Researcher: The target is a carrier domain-containing protein from the PVC group of bacteria, and the binder is a 92-residue helical minibinder. Here are the two starting sequences.

Target: MKDNKDIVKKITDYIATNYSDRVDMTRLPMQGGLISYLGIDSMHSLEILIDMESIFGIEITDELLSIKLVDNVEYLTETISRILCKTG

Starting binder: PSPAERETVSRVRKLAALAEGAADEDGPKAIEFFDSMLGAFDVAVREGFSLDARARRVLRALIEKAKTIPGFAPDRLRDGRRRVLRFIDRNQ

What does the site look like?

Modeller: It is a mostly helical face with a greasy centre and an acidic rim. Target M43, L46, L49, I50, L65 and I67 supply the grease, and target E47, E53, E59 and D62 the negative charge. Target S42 lies at one end; in carrier proteins, the serine of this motif typically holds the prosthetic arm. Binder helix 1 lies along the greasy strip, with L15 and L18 on it and R13 and K14 reaching acids. Helix 2 brings F33 and S36 to the S42 end, and R54 on helix 3 pairs with target E59 and D62. All of this, contacts and binding effects alike, is estimated from modelled structures; no experiment has tested it.

Researcher: The first variant combines S10A on helix 1, D26->S in a loop and D89->E on helix 4. How does it do?

Modeller: Predicted binding is far weaker than the incumbent's, which stays as it is. None of the three original residues has a steady target contact, and the variant gives no reliable placement to read. The contacts therefore don't explain the drop.

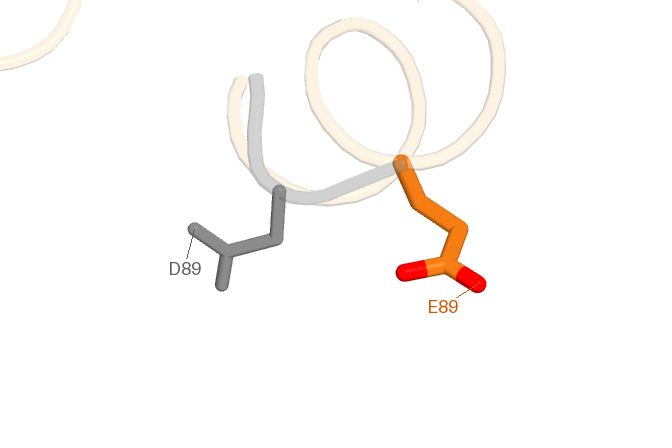
D89->E on the binder, laid onto the earlier design's pose, with the old side chain gray and the new one orange; no target residue is close enough to draw. Here and below, any dashes link polar atoms that lie close in one sampled model; the discussion ignores those that don't recur across predictions.

Researcher: Next is a single edit on helix 3, R54->W. What happens at the acidic rim?

Modeller: This variant is much less likely to bind, by the model, and the incumbent is kept. R54 forms salt bridges with target E59 and D62. Tryptophan is large and uncharged, so losing that charge pairing is the likely reason, although the new side chain has no trustworthy placement.

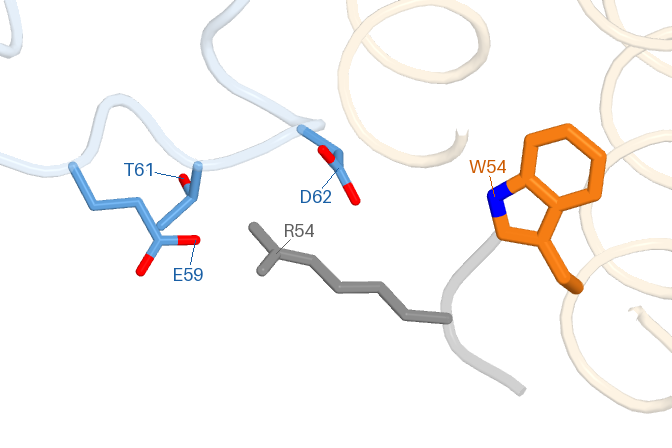
R54->W laid onto the earlier design's pose, beside target E59, T61 and D62.

Researcher: What about R13->Q and L15->R on helix 1, together with K29->V on helix 2?

Modeller: Predicted affinity falls sharply, so none of these edits is carried forward. In the incumbent, R13 pairs with target D62, L15 rests on target M43 and L46, and K29 lies against target I67. Glutamine has no charge to offer D62, and arginine brings charge to a greasy patch; either may hurt. The edits come together and the model finds no dependable pose, so the blame can't be divided.

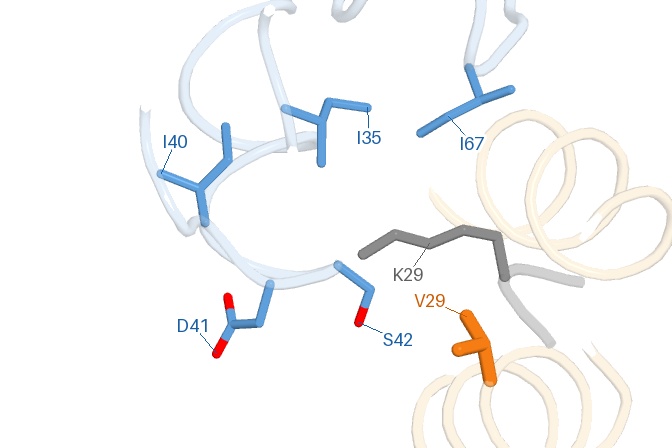
K29->V laid onto the earlier design's pose, near target I35, I40, D41, S42 and I67.

Researcher: Then take R13 alone, as R13->L. Does a greasy side chain serve there?

Modeller: It is predicted to impair binding, plainly though not drastically, and R13 stays. Arginine both touches target D62 and forms a salt bridge with it. Leucine can't pair with an acid, which probably accounts for the loss, though its own contacts can't be read with confidence.

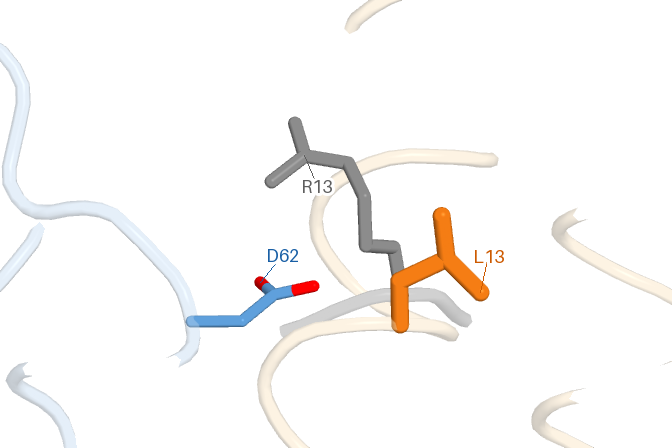
R13->L on binder helix 1, facing target D62.

Researcher: The next variant carries R11->E and R13->H on helix 1, plus K29->L on helix 2.

Modeller: Predicted binding is much weaker, and the incumbent remains unchanged. R11 makes only slight contact with target L46 and E47 at this stage, while R13 holds D62 and K29 touches I67. A glutamate at 11 would put negative charge near E47, a plausible source of repulsion. With three edits and no settled pose, that remains a partial guess.

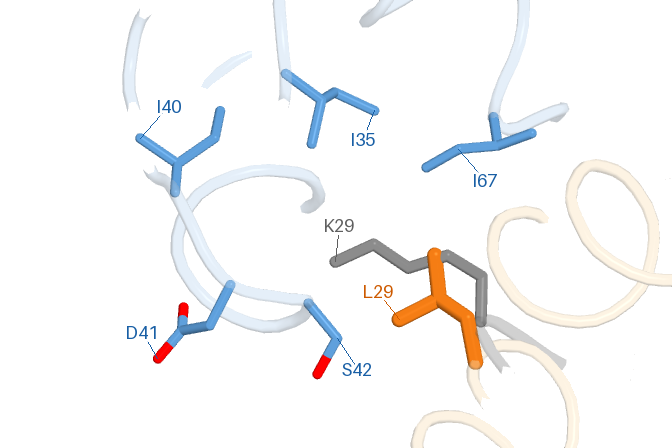
K29->L laid onto the earlier design's pose, near target I35, I40, D41, S42 and I67.

Researcher: Now a single edit in a loop, F49->Y. Does one added hydroxyl matter there?

Modeller: By the model, this variant is more likely to bind, and it becomes the incumbent, now carrying Y49. Neither the phenylalanine nor the tyrosine has a steady target contact. Binder E32 gains a contact with target S42, but nothing shows how the edit would cause it, so the gain is unexplained.

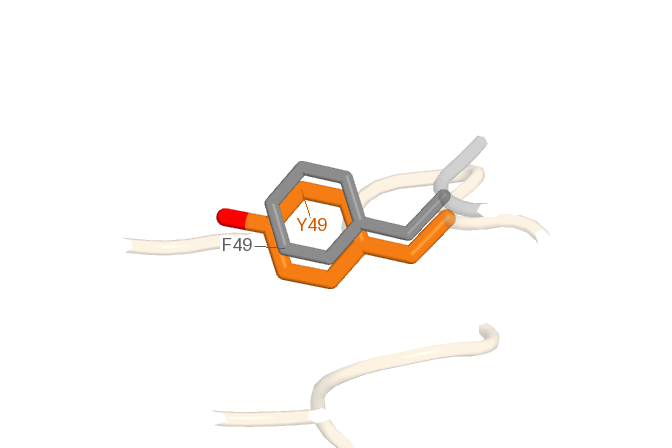
F49->Y in a binder loop, with no target residue close enough to draw.

Researcher: On top of Y49, what do L18->Q on helix 1 and F33->Y on helix 2 do?

Modeller: They are predicted to impair binding badly, and both are dropped. L18 sits against target L49, L65 and S66; F33 covers target S42, S45 and I67. Glutamine puts a polar group where leucine met grease, a reasonable suspect. The pair isn't separated, and the variant has no reliable pose.

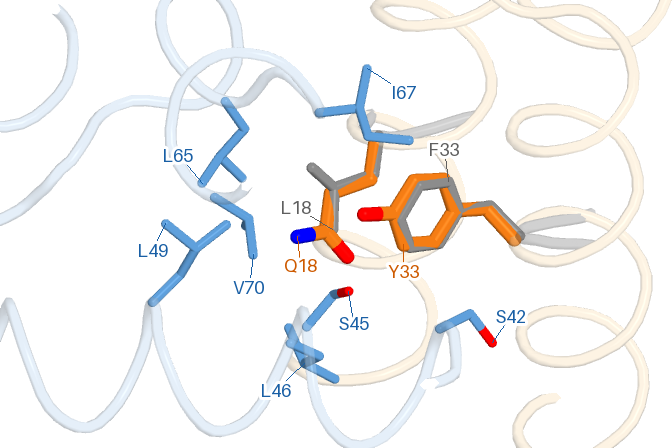
L18->Q and F33->Y laid onto the earlier design's pose, with target S42, S45, L46, L49, L65, I67 and V70.

Researcher: Two small residues grow next: G21->A on helix 1 and A40->V on helix 2.

Modeller: Predicted affinity rises by a wide margin, and the incumbent now carries A21 and V40 as well as Y49. Neither original residue touches the target steadily. Afterwards A21 grazes target L65 and S66, V40 lies against target M43, and nearby A22 reaches I67, while V58 lets go of D62. The added greasy surface probably helps, but the two edits share the credit.

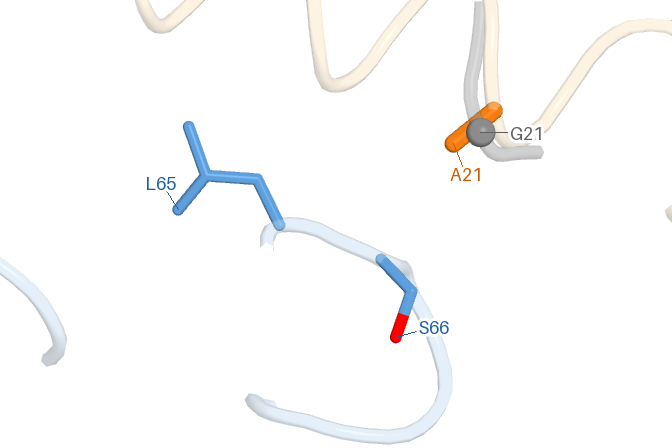
G21->A on binder helix 1, near target L65 and S66.

Researcher: Can the charged and greasy contacts be tuned with K29->R and V40->L on helix 2, plus R54->K on helix 3?

Modeller: Binding is predicted to be weaker, so the incumbent keeps K29, V40 and R54. R29 holds on to target I67 and adds I35, but L40 only grazes M43. K54 barely reaches D62 and loses the salt bridges to E59 and D62, and A17 and E32 lose their contacts with L65 and S42. Those losses may outweigh the gain at 29. Lysine is still positive, so charge alone doesn't explain the result.

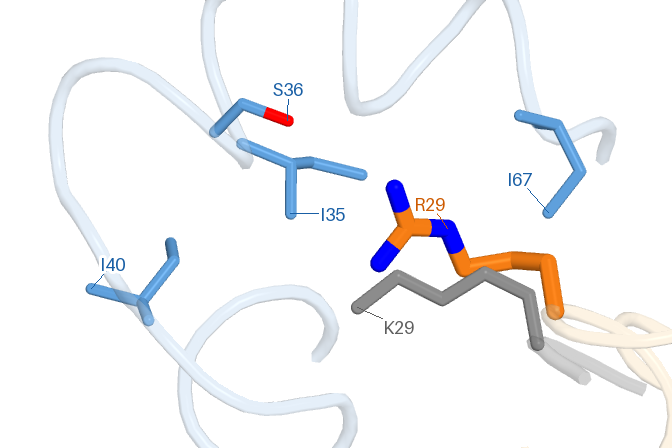
K29->R on binder helix 2, with target I35, S36, I40 and I67.

Researcher: What of three edits away from the interface: R46->A at helix 2, S50->T in a loop and R86->G on helix 4?

Modeller: This variant is predicted to improve binding, and all three edits join the incumbent. None of these positions has a steady target contact before or after. The contacts give no reason for the gain, and no single edit can claim it.

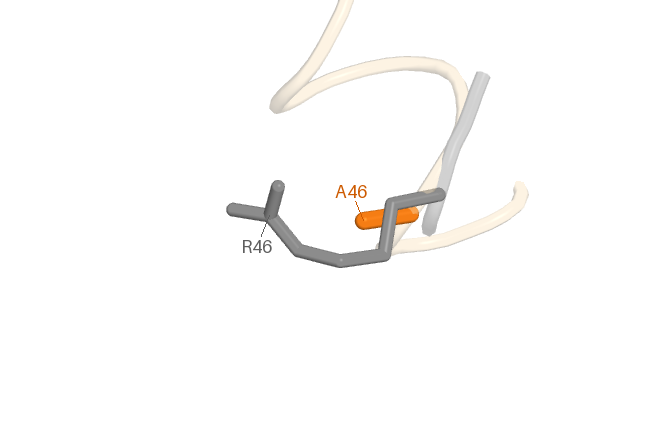
R46->A on the binder, with no target residue close enough to draw.

Researcher: Now two tyrosines, L18->Y on helix 1 and R54->Y on helix 3.

Modeller: Much less likely to bind, by the model; both edits are left out. L18 fits against target L49, L65 and S66, and R54 pairs with E59 and D62. Tyrosine is bulkier than leucine and lacks arginine's charge, so either swap could do harm. No dependable pose shows which matters more.

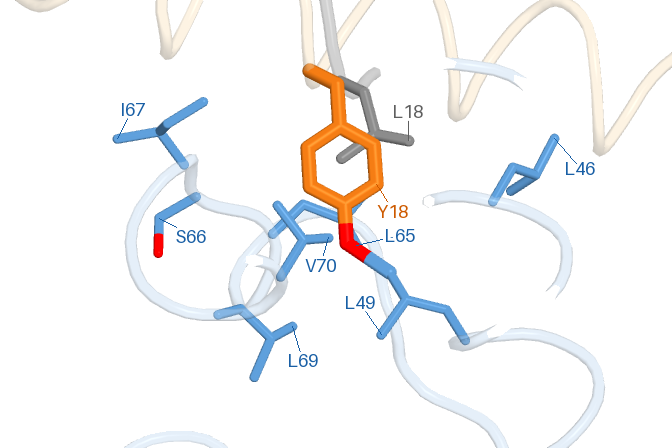
L18->Y on binder helix 1, with target L46, L49, L65, S66, I67, L69 and V70.

Researcher: How about A21->S on helix 1, F33->Y on helix 2 and R54->E on helix 3?

Modeller: Predicted affinity drops steeply, and the incumbent stands. This time the contacts can be read. S21 still touches target S66, while Y33 keeps S42 and gains a hydrogen bond to S45 but loses I67. E54 sits close to target D62, negative beside negative. That repulsion, replacing two salt bridges, is the likeliest culprit, though the edits aren't tested apart.

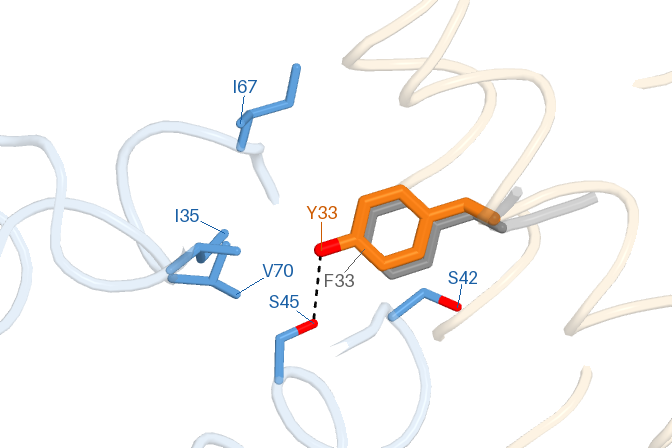
F33->Y on binder helix 2, with target I35, S42, S45, I67 and V70.

Researcher: And three edits on helix 1 together: R13->E, L18->A and A21->R?

Modeller: The model expects far weaker binding, and nothing is carried forward. R13 pairs with target D62, L18 covers L49, L65 and S66, and A21 touches S66. Glutamate would set like charges facing each other at D62, and alanine leaves less to cover the grease. These are inferences, since the new contacts can't be resolved.

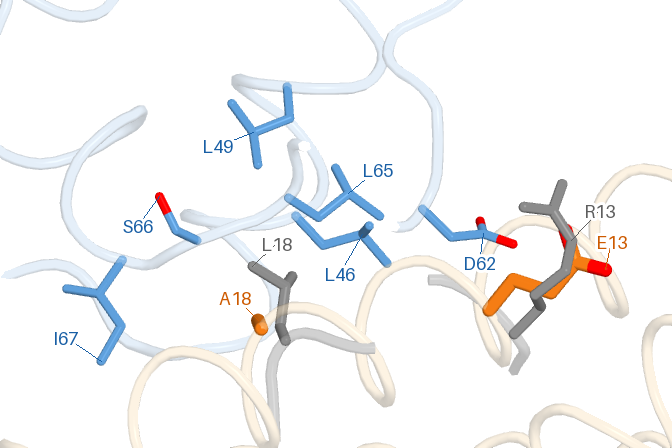
R13->E and L18->A laid onto the earlier design's pose, with target L46, L49, D62, L65, S66 and I67.

Researcher: Next, K14->N on helix 1 with R54->K on helix 3.

Modeller: Binding is predicted to suffer heavily, so K14 and R54 remain. K14 does two jobs: it lies along target L46 and L65 and forms a salt bridge with E53. Asparagine is shorter and uncharged, so it probably does neither well. The part played by K54 is unclear, as there is no reliable pose.

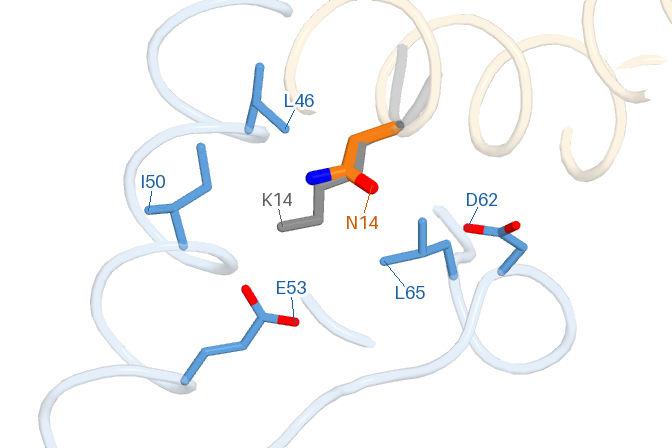
K14->N laid onto the earlier design's pose, with target L46, I50, E53, D62 and L65.

Researcher: What if helix 1 takes R11->Y, L15->V and A17->N?

Modeller: Predicted binding is much weaker, and the incumbent is unchanged. There, R11 now lies on target L46 and I50 and pairs with E47, L15 covers M43 and L46, and A17 meets L65. Tyrosine gives up the charge, valine is smaller, and asparagine brings polarity to a greasy contact. Any of these could contribute, and the variant's own contacts are not resolved.

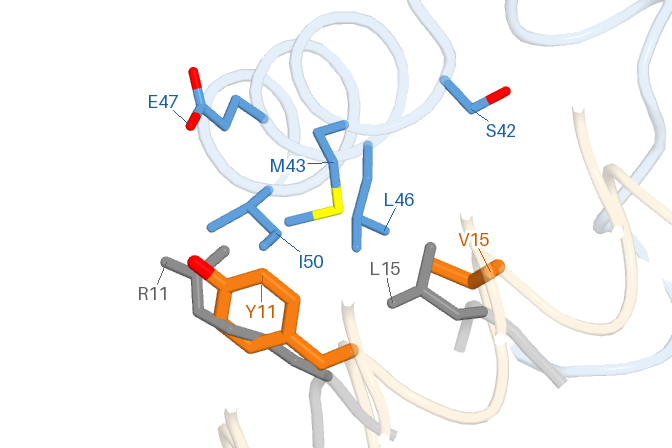
R11->Y and L15->V on binder helix 1, with target S42, M43, L46, E47 and I50.

Researcher: Consider S36->D on helix 2 with R54->E on helix 3.

Modeller: It is far less likely to bind, by the model, and neither edit is kept. D36 retains both the hydrogen bond to target S42 and the contact with M43, so the change at 36 shows no obvious local loss. E54 again places negative charge near D62, the likelier problem. K14 gains I50 and A17 gains D62, but A21 loses S66 and V40 loses M43.

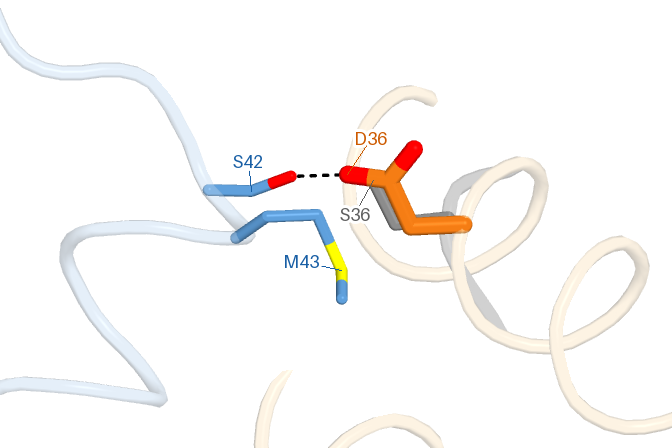
S36->D on binder helix 2, with target S42 and M43.

Researcher: And E32->D on helix 2, again with R54->E?

Modeller: Predicted affinity falls, though less severely, and the incumbent holds. The shorter D32 only brushes target S42, where E32 makes fuller contact. E54 once more sits near D62 with matching charge, a likely cost. A17, L18 and A21 also lose contacts with L65, L49 and S66 respectively.

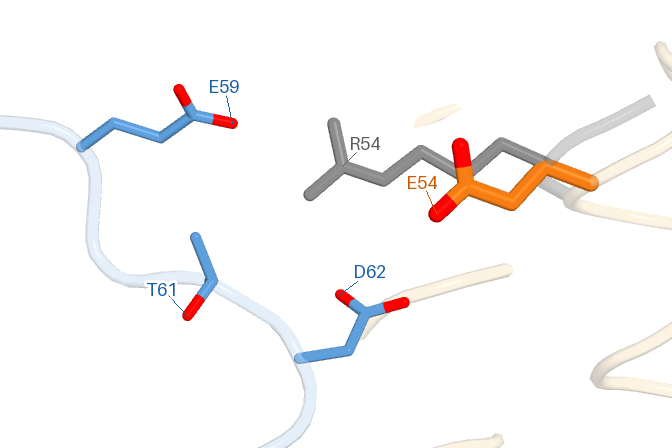
R54->E on binder helix 3, with target E59, T61 and D62.

Researcher: Which design stands as the overall best?

Modeller: The incumbent carrying G21->A, A40->V, R46->A, F49->Y, S50->T and R86->G. Its predicted binding is far stronger than the starting design's, with a confidently modelled interface.

Final binder: PSPAERETVSRVRKLAALAEAAADEDGPKAIEFFDSMLGVFDVAVAEGYTLDARARRVLRALIEKAKTIPGFAPDRLRDGRRRVLGFIDRNQ

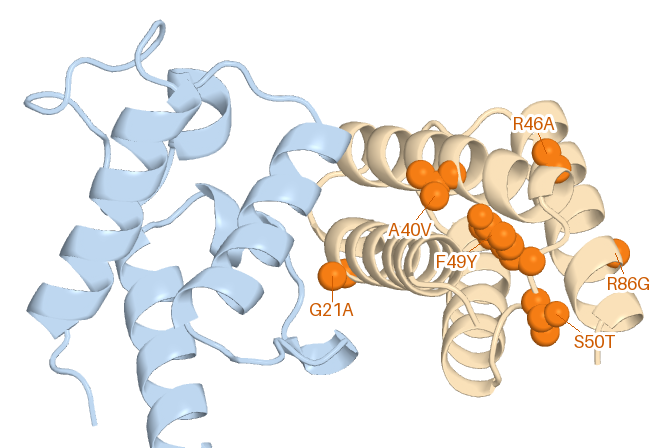
The whole complex, target pale blue and binder pale orange, with the side chains that differ from the start as orange spheres.

Researcher: So what does this target want from a binder?

Modeller: The predictions favor positive charge around the acidic rim and well-fitted greasy side chains at the centre. Arginine at 54, facing target E59 and D62, has the clearest support: tryptophan alone is predicted to be much worse, and every variant with lysine, tyrosine or glutamate there also loses, though always alongside other edits. Arginine at 13 suits D62, and leucine alone does worse. R11 and K14 appear to serve E47 and E53 in the same way, but their replacements were only tried in company.

For the grease, the predictions favor leucine at 15 and 18, small alanines at 17 and 21, and valine at 40 against M43. F33 covers S42, S45 and I67, and its tyrosine swaps lose only in combination. At K29, no replacement has been judged alone. Avoid negative charge near D62, and be wary of polar or poorly sized side chains over L46, L49 and L65. Finally, edits far from the interface can shift the prediction either way for reasons the contacts don't reveal.